# Designing a minibinder for a phage tail assembly chaperone

A phenylalanine with a glutamate and an aspartate close by made a distinctive landmark on the target, a tail assembly chaperone from an unclassified Casjensviridae phage. It lay within a broad, mostly helical site rich in nonpolar side chains. All structures and binding outcomes here were predicted by computer, and none was measured experimentally.

Target sequence, possibly one domain of the protein: MDTPETFEIPSEPFSFNGKTVQLRGLTLAHIIFIVREHRPALEKLFDKAITGQVEASGFAVAMELAEDFGPVAGRLIACGMGKPELADQMAQLPASAQIVALEIVVRLTLKQEGGLEKLMEIVTQTLIRVNQEMSRRV

Starting binder, 87 residues: MSEEMEKEFKKVLELPREPLEELRKELEEFKEEFKKKKKKEKDEEEIEIIEEILEIYEALLYFRFIIVFVAFLIVVQKLMKEEKKKQ

In silico complex, binder last:
Amino acid sequence: MDTPETFEIPSEPFSFNGKTVQLRGLTLAHIIFIVREHRPALEKLFDKAITGQVEASGFAVAMELAEDFGPVAGRLIACGMGKPELADQMAQLPASAQIVALEIVVRLTLKQEGGLEKLMEIVTQTLIRVNQEMSRRV
Amino acid sequence: MSEEMEKEFKKVLELPREPLEELRKELEEFKEEFKKKKKKEKDEEEIEIIEEILEIYEALLYFRFIIVFVAFLIVVQKLMKEEKKKQ
């Protein structure tokens, strides 16, 4: 008898227009894929958010950022459904529905990836060690 | 926003946002130094491993930013609902 009989992946229901789907946390592969696919948009959003925090009028800036985020949101939600091919359809959801779905996906990712912070720490330490070794080589 | 989500966001947000900006700067500096060292390095396998680790690091950095941005959108949505109630 093996103690791990099954590996259940936590999910939560998300409903829109009478349809209900199950959302799950993202895998590392999903995260790499989404960031790679949307790198230019994420870089611009990062820059706007840093600058906008200093000078932003809240709602106007938020609405601009939310529109730019739409395609990223669509892929995040579609991956959370286990159906990445539905990203364009999920990008068409009203912003209020997207935010509900995004909250579920992100929360489950953080719970499922209790080691996300630890993984980031390990990767950071590895890069520091590599940089020190390469600096010592002449 | 759920109570559980709020707790997780507080943990992420207490990792300072200035460190996210600083981490991005350090990553870009490392990438530039790595390009220079890459020309001198003979071990192709080691180079490929380092490039893969860099991609994972960058993906995790931008995903942490996505988390912060989603939290921001949730707050905006909540504030918009409160404004409608005042009308």

The binder had two helices. The second laid a long hydrophobic face along the target, while the first reached the landmark, target F46, and the region around target M134. Each variant made replacements in the current lead, meaning the best binder so far, which at first was the starting design.

## 1. E55R and Y62Q

E55R with Y62Q brought a large predicted loss. Binder E55 had formed a salt bridge with target R36, and binder Y62 had rested against target V35, L42, E43 and F46. The variant could not be placed reliably on the target. Charge repulsion and removal of the aromatic ring were both plausible causes.

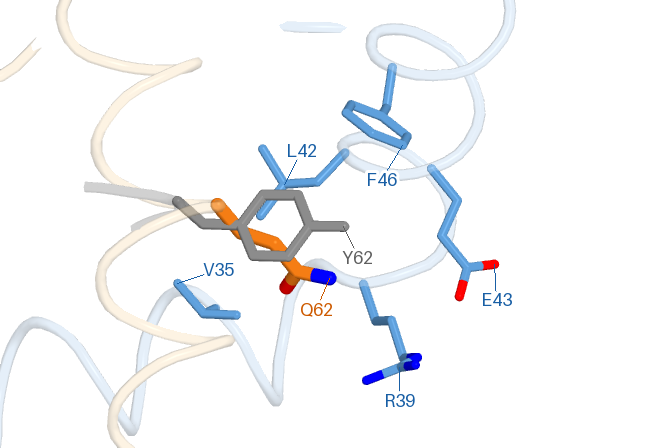
Binder Y62Q with target V35, R39, L42, E43 and F46, showing the old side chain in gray, the new in orange and the target's residues in blue. The close-ups each come from a single predicted structure, whose polar contacts are dashed; the text counts only contacts that most of the models share.

## 2. F30Y and F63I

Predicted affinity decreased with F30Y and F63I. In the first helix, Y30 kept target L127 but lost N131. In the second, F63 had spanned target L26, I31, T109 and L116, whereas I63 reached only I31 and L116. The smaller, branched side chain may have underfilled this pocket.

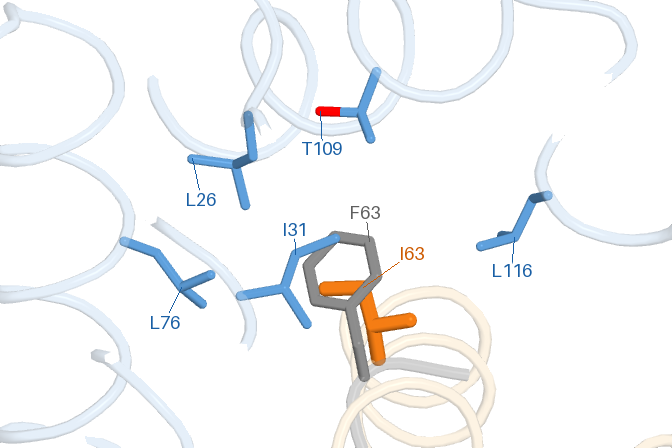
Binder F63I with target L26, I31, L76, T109 and L116.

## 3. I67L and Q77H

I67L and Q77H were predicted to be harmless, though no improvement. Binder L67 retained target V106 and gave up L110, while H77 lay against target S96 and I99 as the glutamine had. These second-helix positions appeared to tolerate some change in shape.

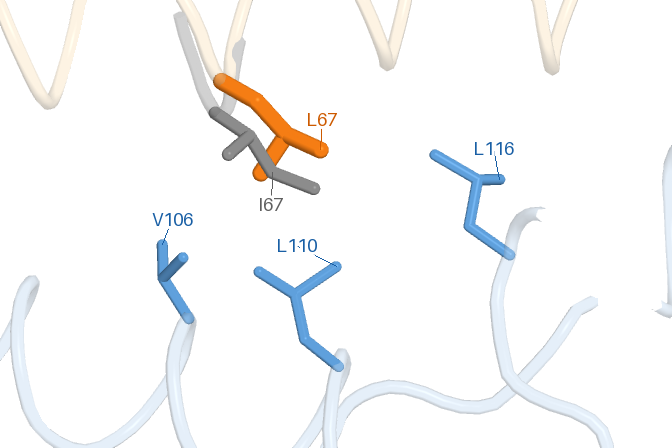
Binder I67L with target V106, L110 and L116.

## 4. R17H and I66M

R17H with I66M underperformed in silico. Binder position 17 only grazed the target with either side chain. M66 kept the isoleucine's contact with target L42 and added target I34 and F69, but binder F69 and V76 lost target L45 and A62, respectively. The longer methionine may have disturbed the neighbouring fit.

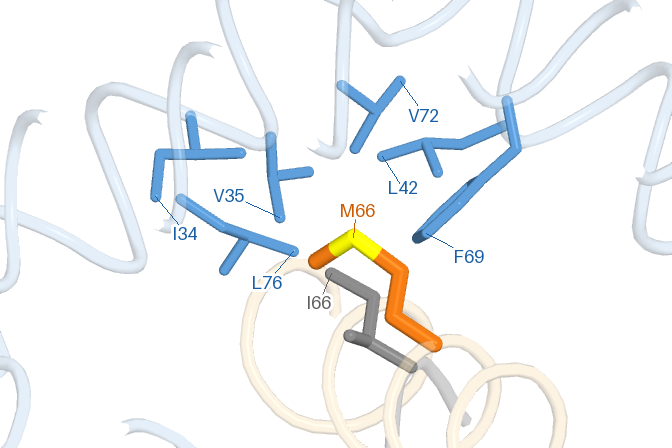
Binder I66M with target I34, V35, L42, F69, V72 and L76.

## 5. F34Y and E41A

F34Y and E41A left predicted affinity about level. Binder F34 had touched target M134, and E41, in the binder's loop, had paired with target R137. Neither new side chain held a lasting contact, suggesting that this end of the interface contributed little.

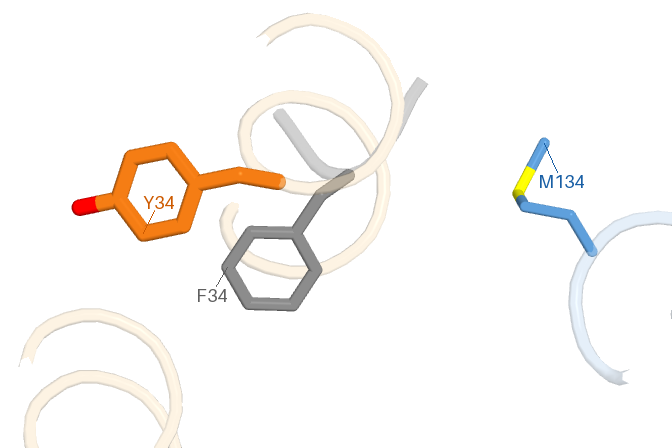
Binder F34Y with target M134.

## 6. E41M and R64S

The prediction hardly moved for E41M with R64S. The salt bridge to target R137 disappeared again, and binder position 64 merely brushed target M120 before and after. The loop's salt bridge looked dispensable, although a new one from binder R17 to target E55 may have compensated here.

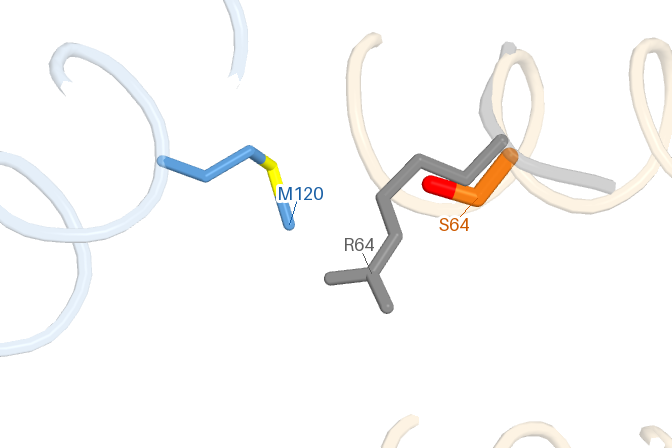
Binder R64S with target M120.

## 7. K40L and I53E

K40L with I53E gave a predicted gain and became the current lead. Binder position 40 made no persistent target contact in either form, and E53 gave up the isoleucine's contact with target L127. The contacts at these positions did not explain the gain, and neither replacement was tested alone.

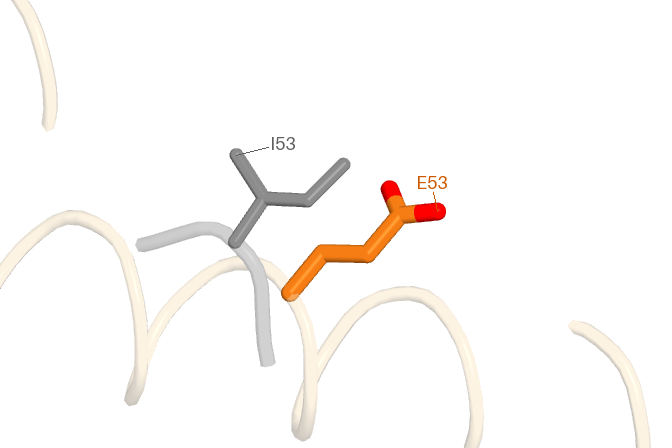
Binder I53E, with the old binder laid onto the new pose and no target residue near enough to draw.

## 8. E6S and Y62N

E6S and Y62N came out far behind in the prediction, with no trustworthy bound arrangement. In the current lead, binder E6 had hydrogen-bonded to target S57 and the backbone of G58 and F59. Binder Y62 had combined nonpolar packing with a hydrogen bond to target E43. Both amide replacements of Y62 had now accompanied a collapse, suggesting that its ring mattered, though each came with another change.

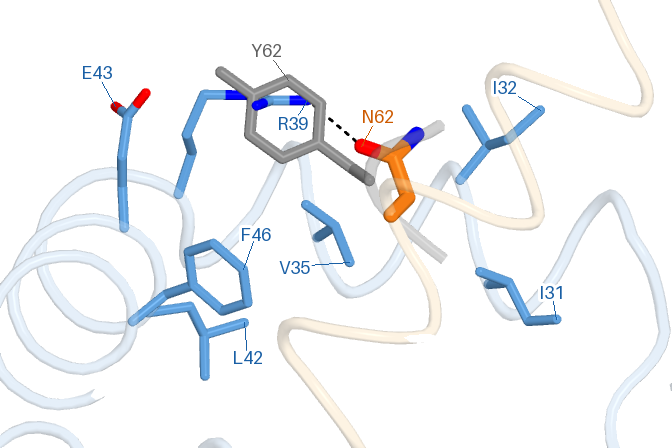
Binder Y62N with target I31, I32, V35, R39, L42, E43 and F46.

## 9. E8K and R64A

E8K with R64A made no appreciable predicted difference. Binder position 8 stayed clear of the target despite its charge reversal. R64 had lacked a stable partner in this lead, and A64 picked up target L119 without evident benefit.

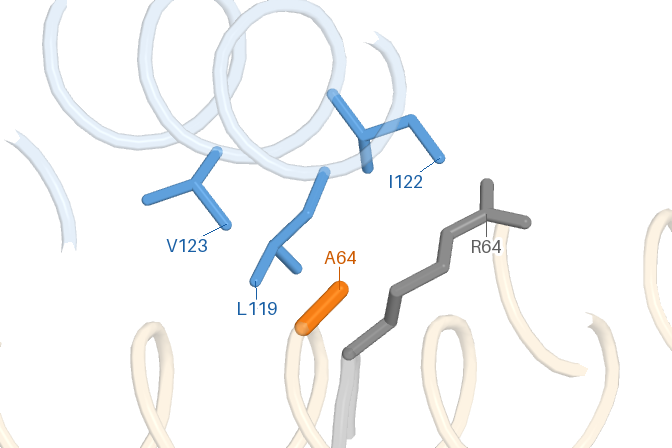
Binder R64A with target L119, I122 and V123.

## 10. F9V and R24L

F9V and R24L were predicted to be harmful. Binder F9 had covered target G58, F59 and A62, none of which V9 held, and E6 lost its hydrogen bonds to target S57 and G58. Binder R24 had lain along target F46, D47 and I50, forming a salt bridge with D47, whereas L24 only skimmed I50. Either change could have loosened the first helix.

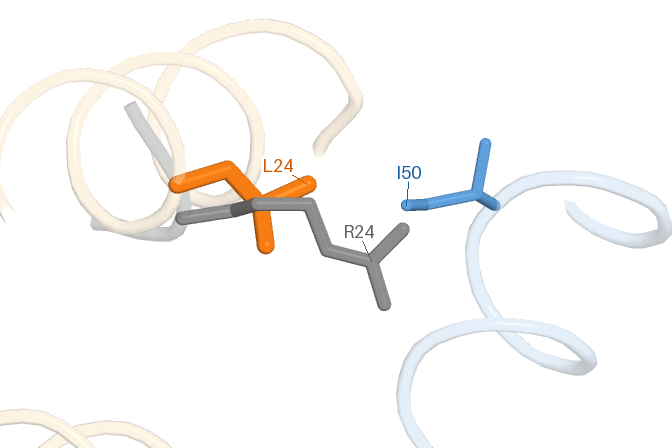
Binder R24L near target I50, with the old binder laid onto the new pose.

## 11. I74V and Q77K

I74V with Q77K tied with the current lead in silico. Binder V74 preserved the contact with target E103. K77 lost the glutamine's hydrogen bond to the backbone of target S96 but lay along S96, I99 and V100, perhaps an even trade.

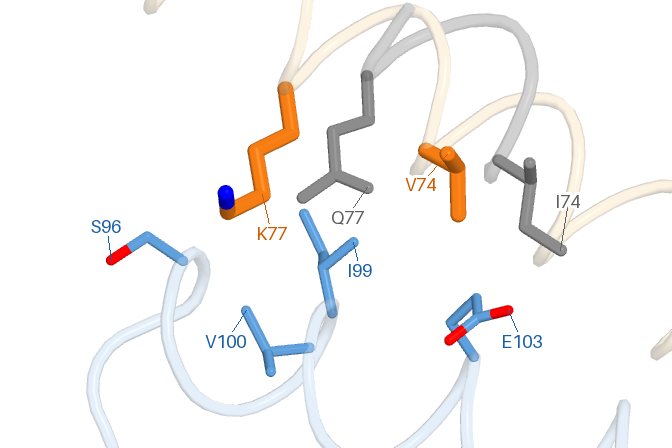
Binder Q77K and I74V with target S96, I99, V100 and E103.

## 12. K10G and Q77A

A predicted loss followed K10G and Q77A. Binder A77 kept target I99 but lost the hydrogen bond to S96. K10 had only grazed the target, yet with glycine there, nearby binder E6 lost its bonds to target S57 and G58. Glycine favors helices poorly and may have unsettled this segment.

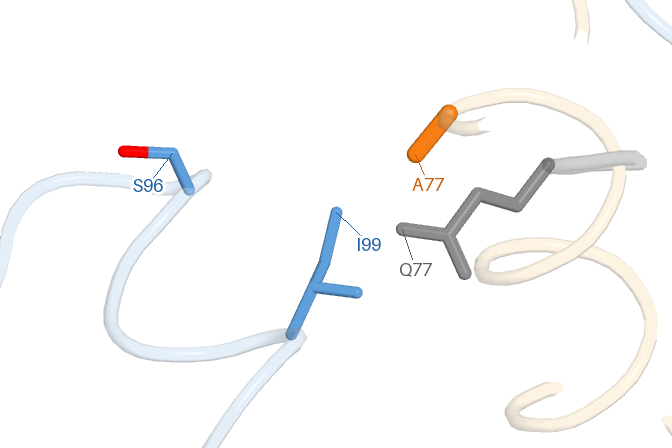
Binder Q77A with target S96 and I99.

## 13. F9Y and E55R

F9Y with E55R came out behind in the prediction. Binder Y9 held none of the phenylalanine's contacts, so the added hydroxyl may have suited that tight patch poorly. Binder R55 put a positive charge beside target R36, turning a salt bridge into a likely repulsion.

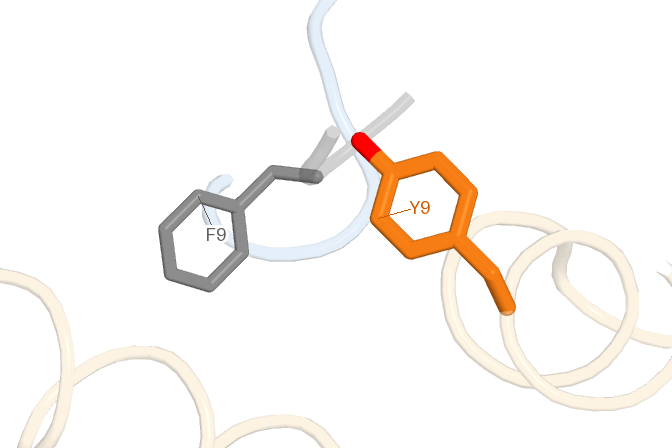
Binder F9Y, with the old binder laid onto the new pose and no target residue within drawing range.

## 14. R24K and F72A

Predicted affinity fell with R24K and F72A. Binder K24 preserved the salt bridge to target D47 and the packing against F46 and I50. A72 lost the ring's contact with target L65, and binder Y62 lost its hydrogen bond to target E43. Since lysine kept most of arginine's role, the missing phenylalanine was the likelier cause.

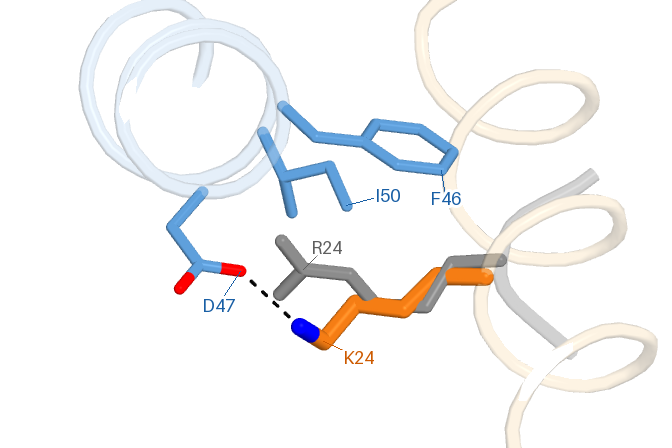
Binder R24K with target F46, D47 and I50.

## 15. F9E and F65Y

The variant carrying F9E and F65Y underperformed in silico. Like valine and tyrosine before it, glutamate at binder position 9 failed to engage the target, and E6 again lost its bond to target S57. Binder F65 had touched target L42, L45 and F46, while Y65 retained only F46. Both replacements added polarity where the contacts had been largely nonpolar.

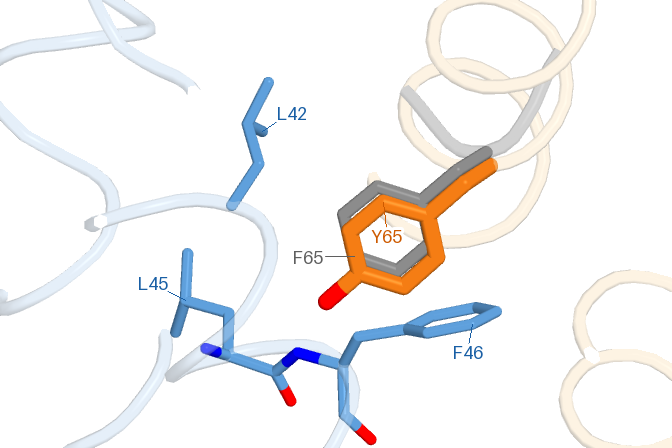
Binder F65Y with target L42, L45 and F46.

## 16. E8L and I67T

E8L and I67T were neutral in the prediction. Binder position 8 again stayed off the interface. T67, like leucine earlier, kept target V106 and released L110, suggesting that the L110 contact was expendable.

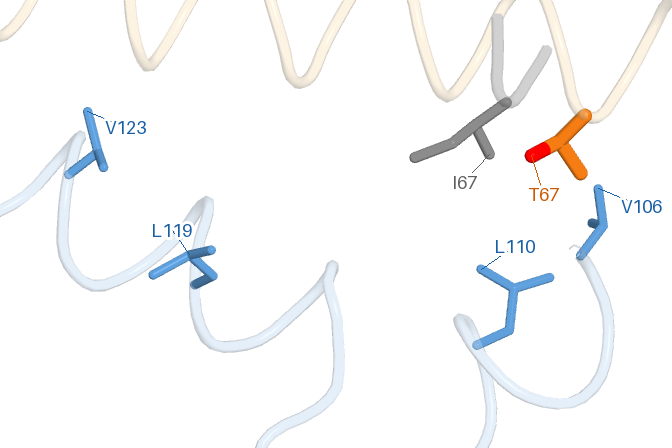
Binder I67T with target V106, L110, L119 and V123.

## 17. K10L and L60D

K10L with L60D was predicted to be harmful. Binder L10 settled against target G58, but D60 lost the leucine's contact with target L28, and the binder shifted on the target. Burying a carboxylate among hydrophobic side chains is costly, which may have driven the move.

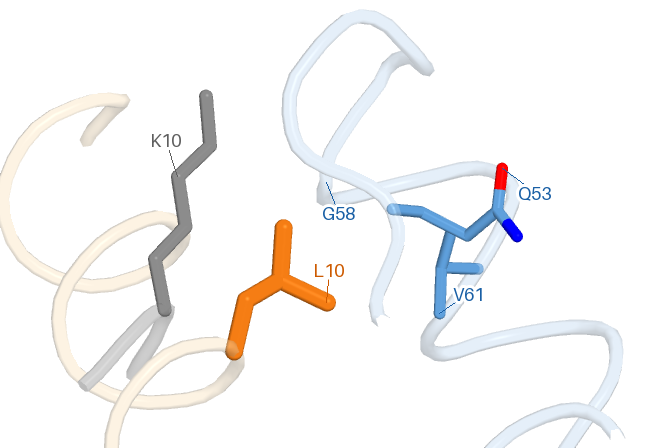
Binder K10L with target Q53, G58 and V61, the old binder laid onto the new pose.

## 18. E21K and E33V

E21K with E33V outperformed the current lead in silico and took its place. Binder position 21 touched target I50 before and after. E33 had had no lasting partner, whereas V33 nestled against target V130 and N131, and nearby binder K36 gained target M134. The new nonpolar contact was a plausible source of the gain, though the charge reversal at 21 could have contributed.

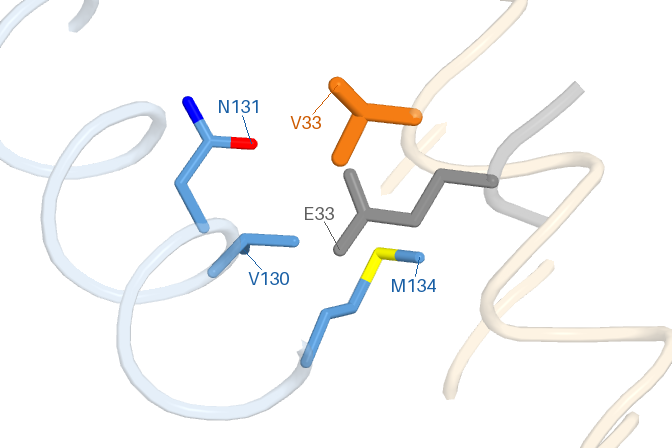
Binder E33V with target V130, N131 and M134.

## 19. R64A and Q77K

R64A and Q77K together produced a predicted loss, although each had appeared in a neutral variant. In this lead, binder R64 rested on target M120, which A64 only brushed. K77 again lacked the hydrogen bond to target S96, and binder V33 lost target N131. A replacement's cost evidently could depend on its partner and on the design receiving it.

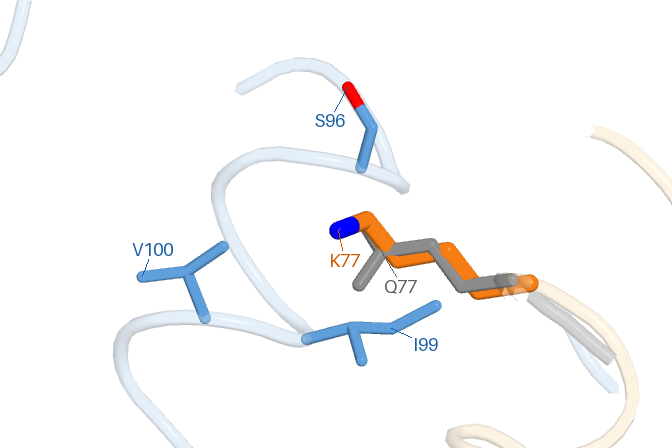
Binder Q77K with target S96, I99 and V100.

## The resulting binder

Variant 18 was the best overall, carrying K40L, I53E, E21K and E33V. It came out far ahead of the starting design in the prediction, and its interface was modelled with confidence.

Final sequence: MSEEMEKEFKKVLELPREPLKELRKELEEFKEVFKKKKKLEKDEEEIEIIEEELEIYEALLYFRFIIVFVAFLIVVQKLMKEEKKKQ

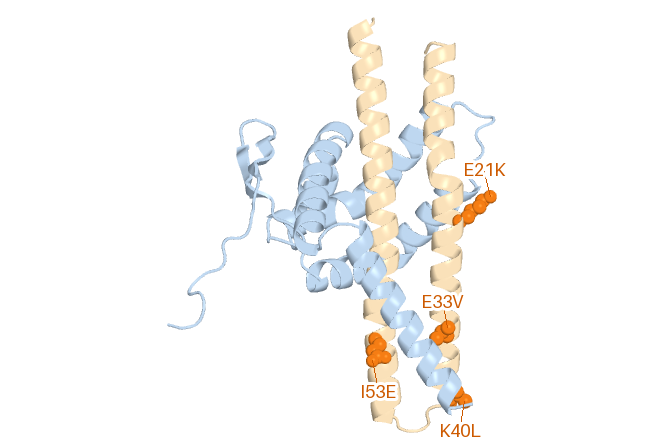
The whole final complex, with the target pale blue, the binder pale orange and side chains that differ from the start as orange spheres.

## What this target wants

Replacements always came in pairs, so preferences at single positions remained inferences. The predictions favored a hydrophobic face on the binder's second helix, most strongly with Y62 against target V35, L42 and E43. Around it, they favored binder L60 at target L28, F63 by target L26 and I31, F65 and I66 by target L42, and F72 at target L65.

On the first helix, they favored binder F9 over target G58, F59 and A62, with binder E6 hydrogen-bonding alongside. A small nonpolar side chain at binder position 33 suited target V130. At the margins, they favored complementary charges: an acid at binder position 55 for target R36, and a base at 24 for target D47.

Binder positions 8, 41, 67 and 74 tolerated the changes tried, while 64 and 77 depended on context. The predictions argued against shrinking the central aromatic side chains, adding hydroxyls or charges at tight nonpolar contacts, putting glycine in the first helix, and facing target R36 with another positive charge.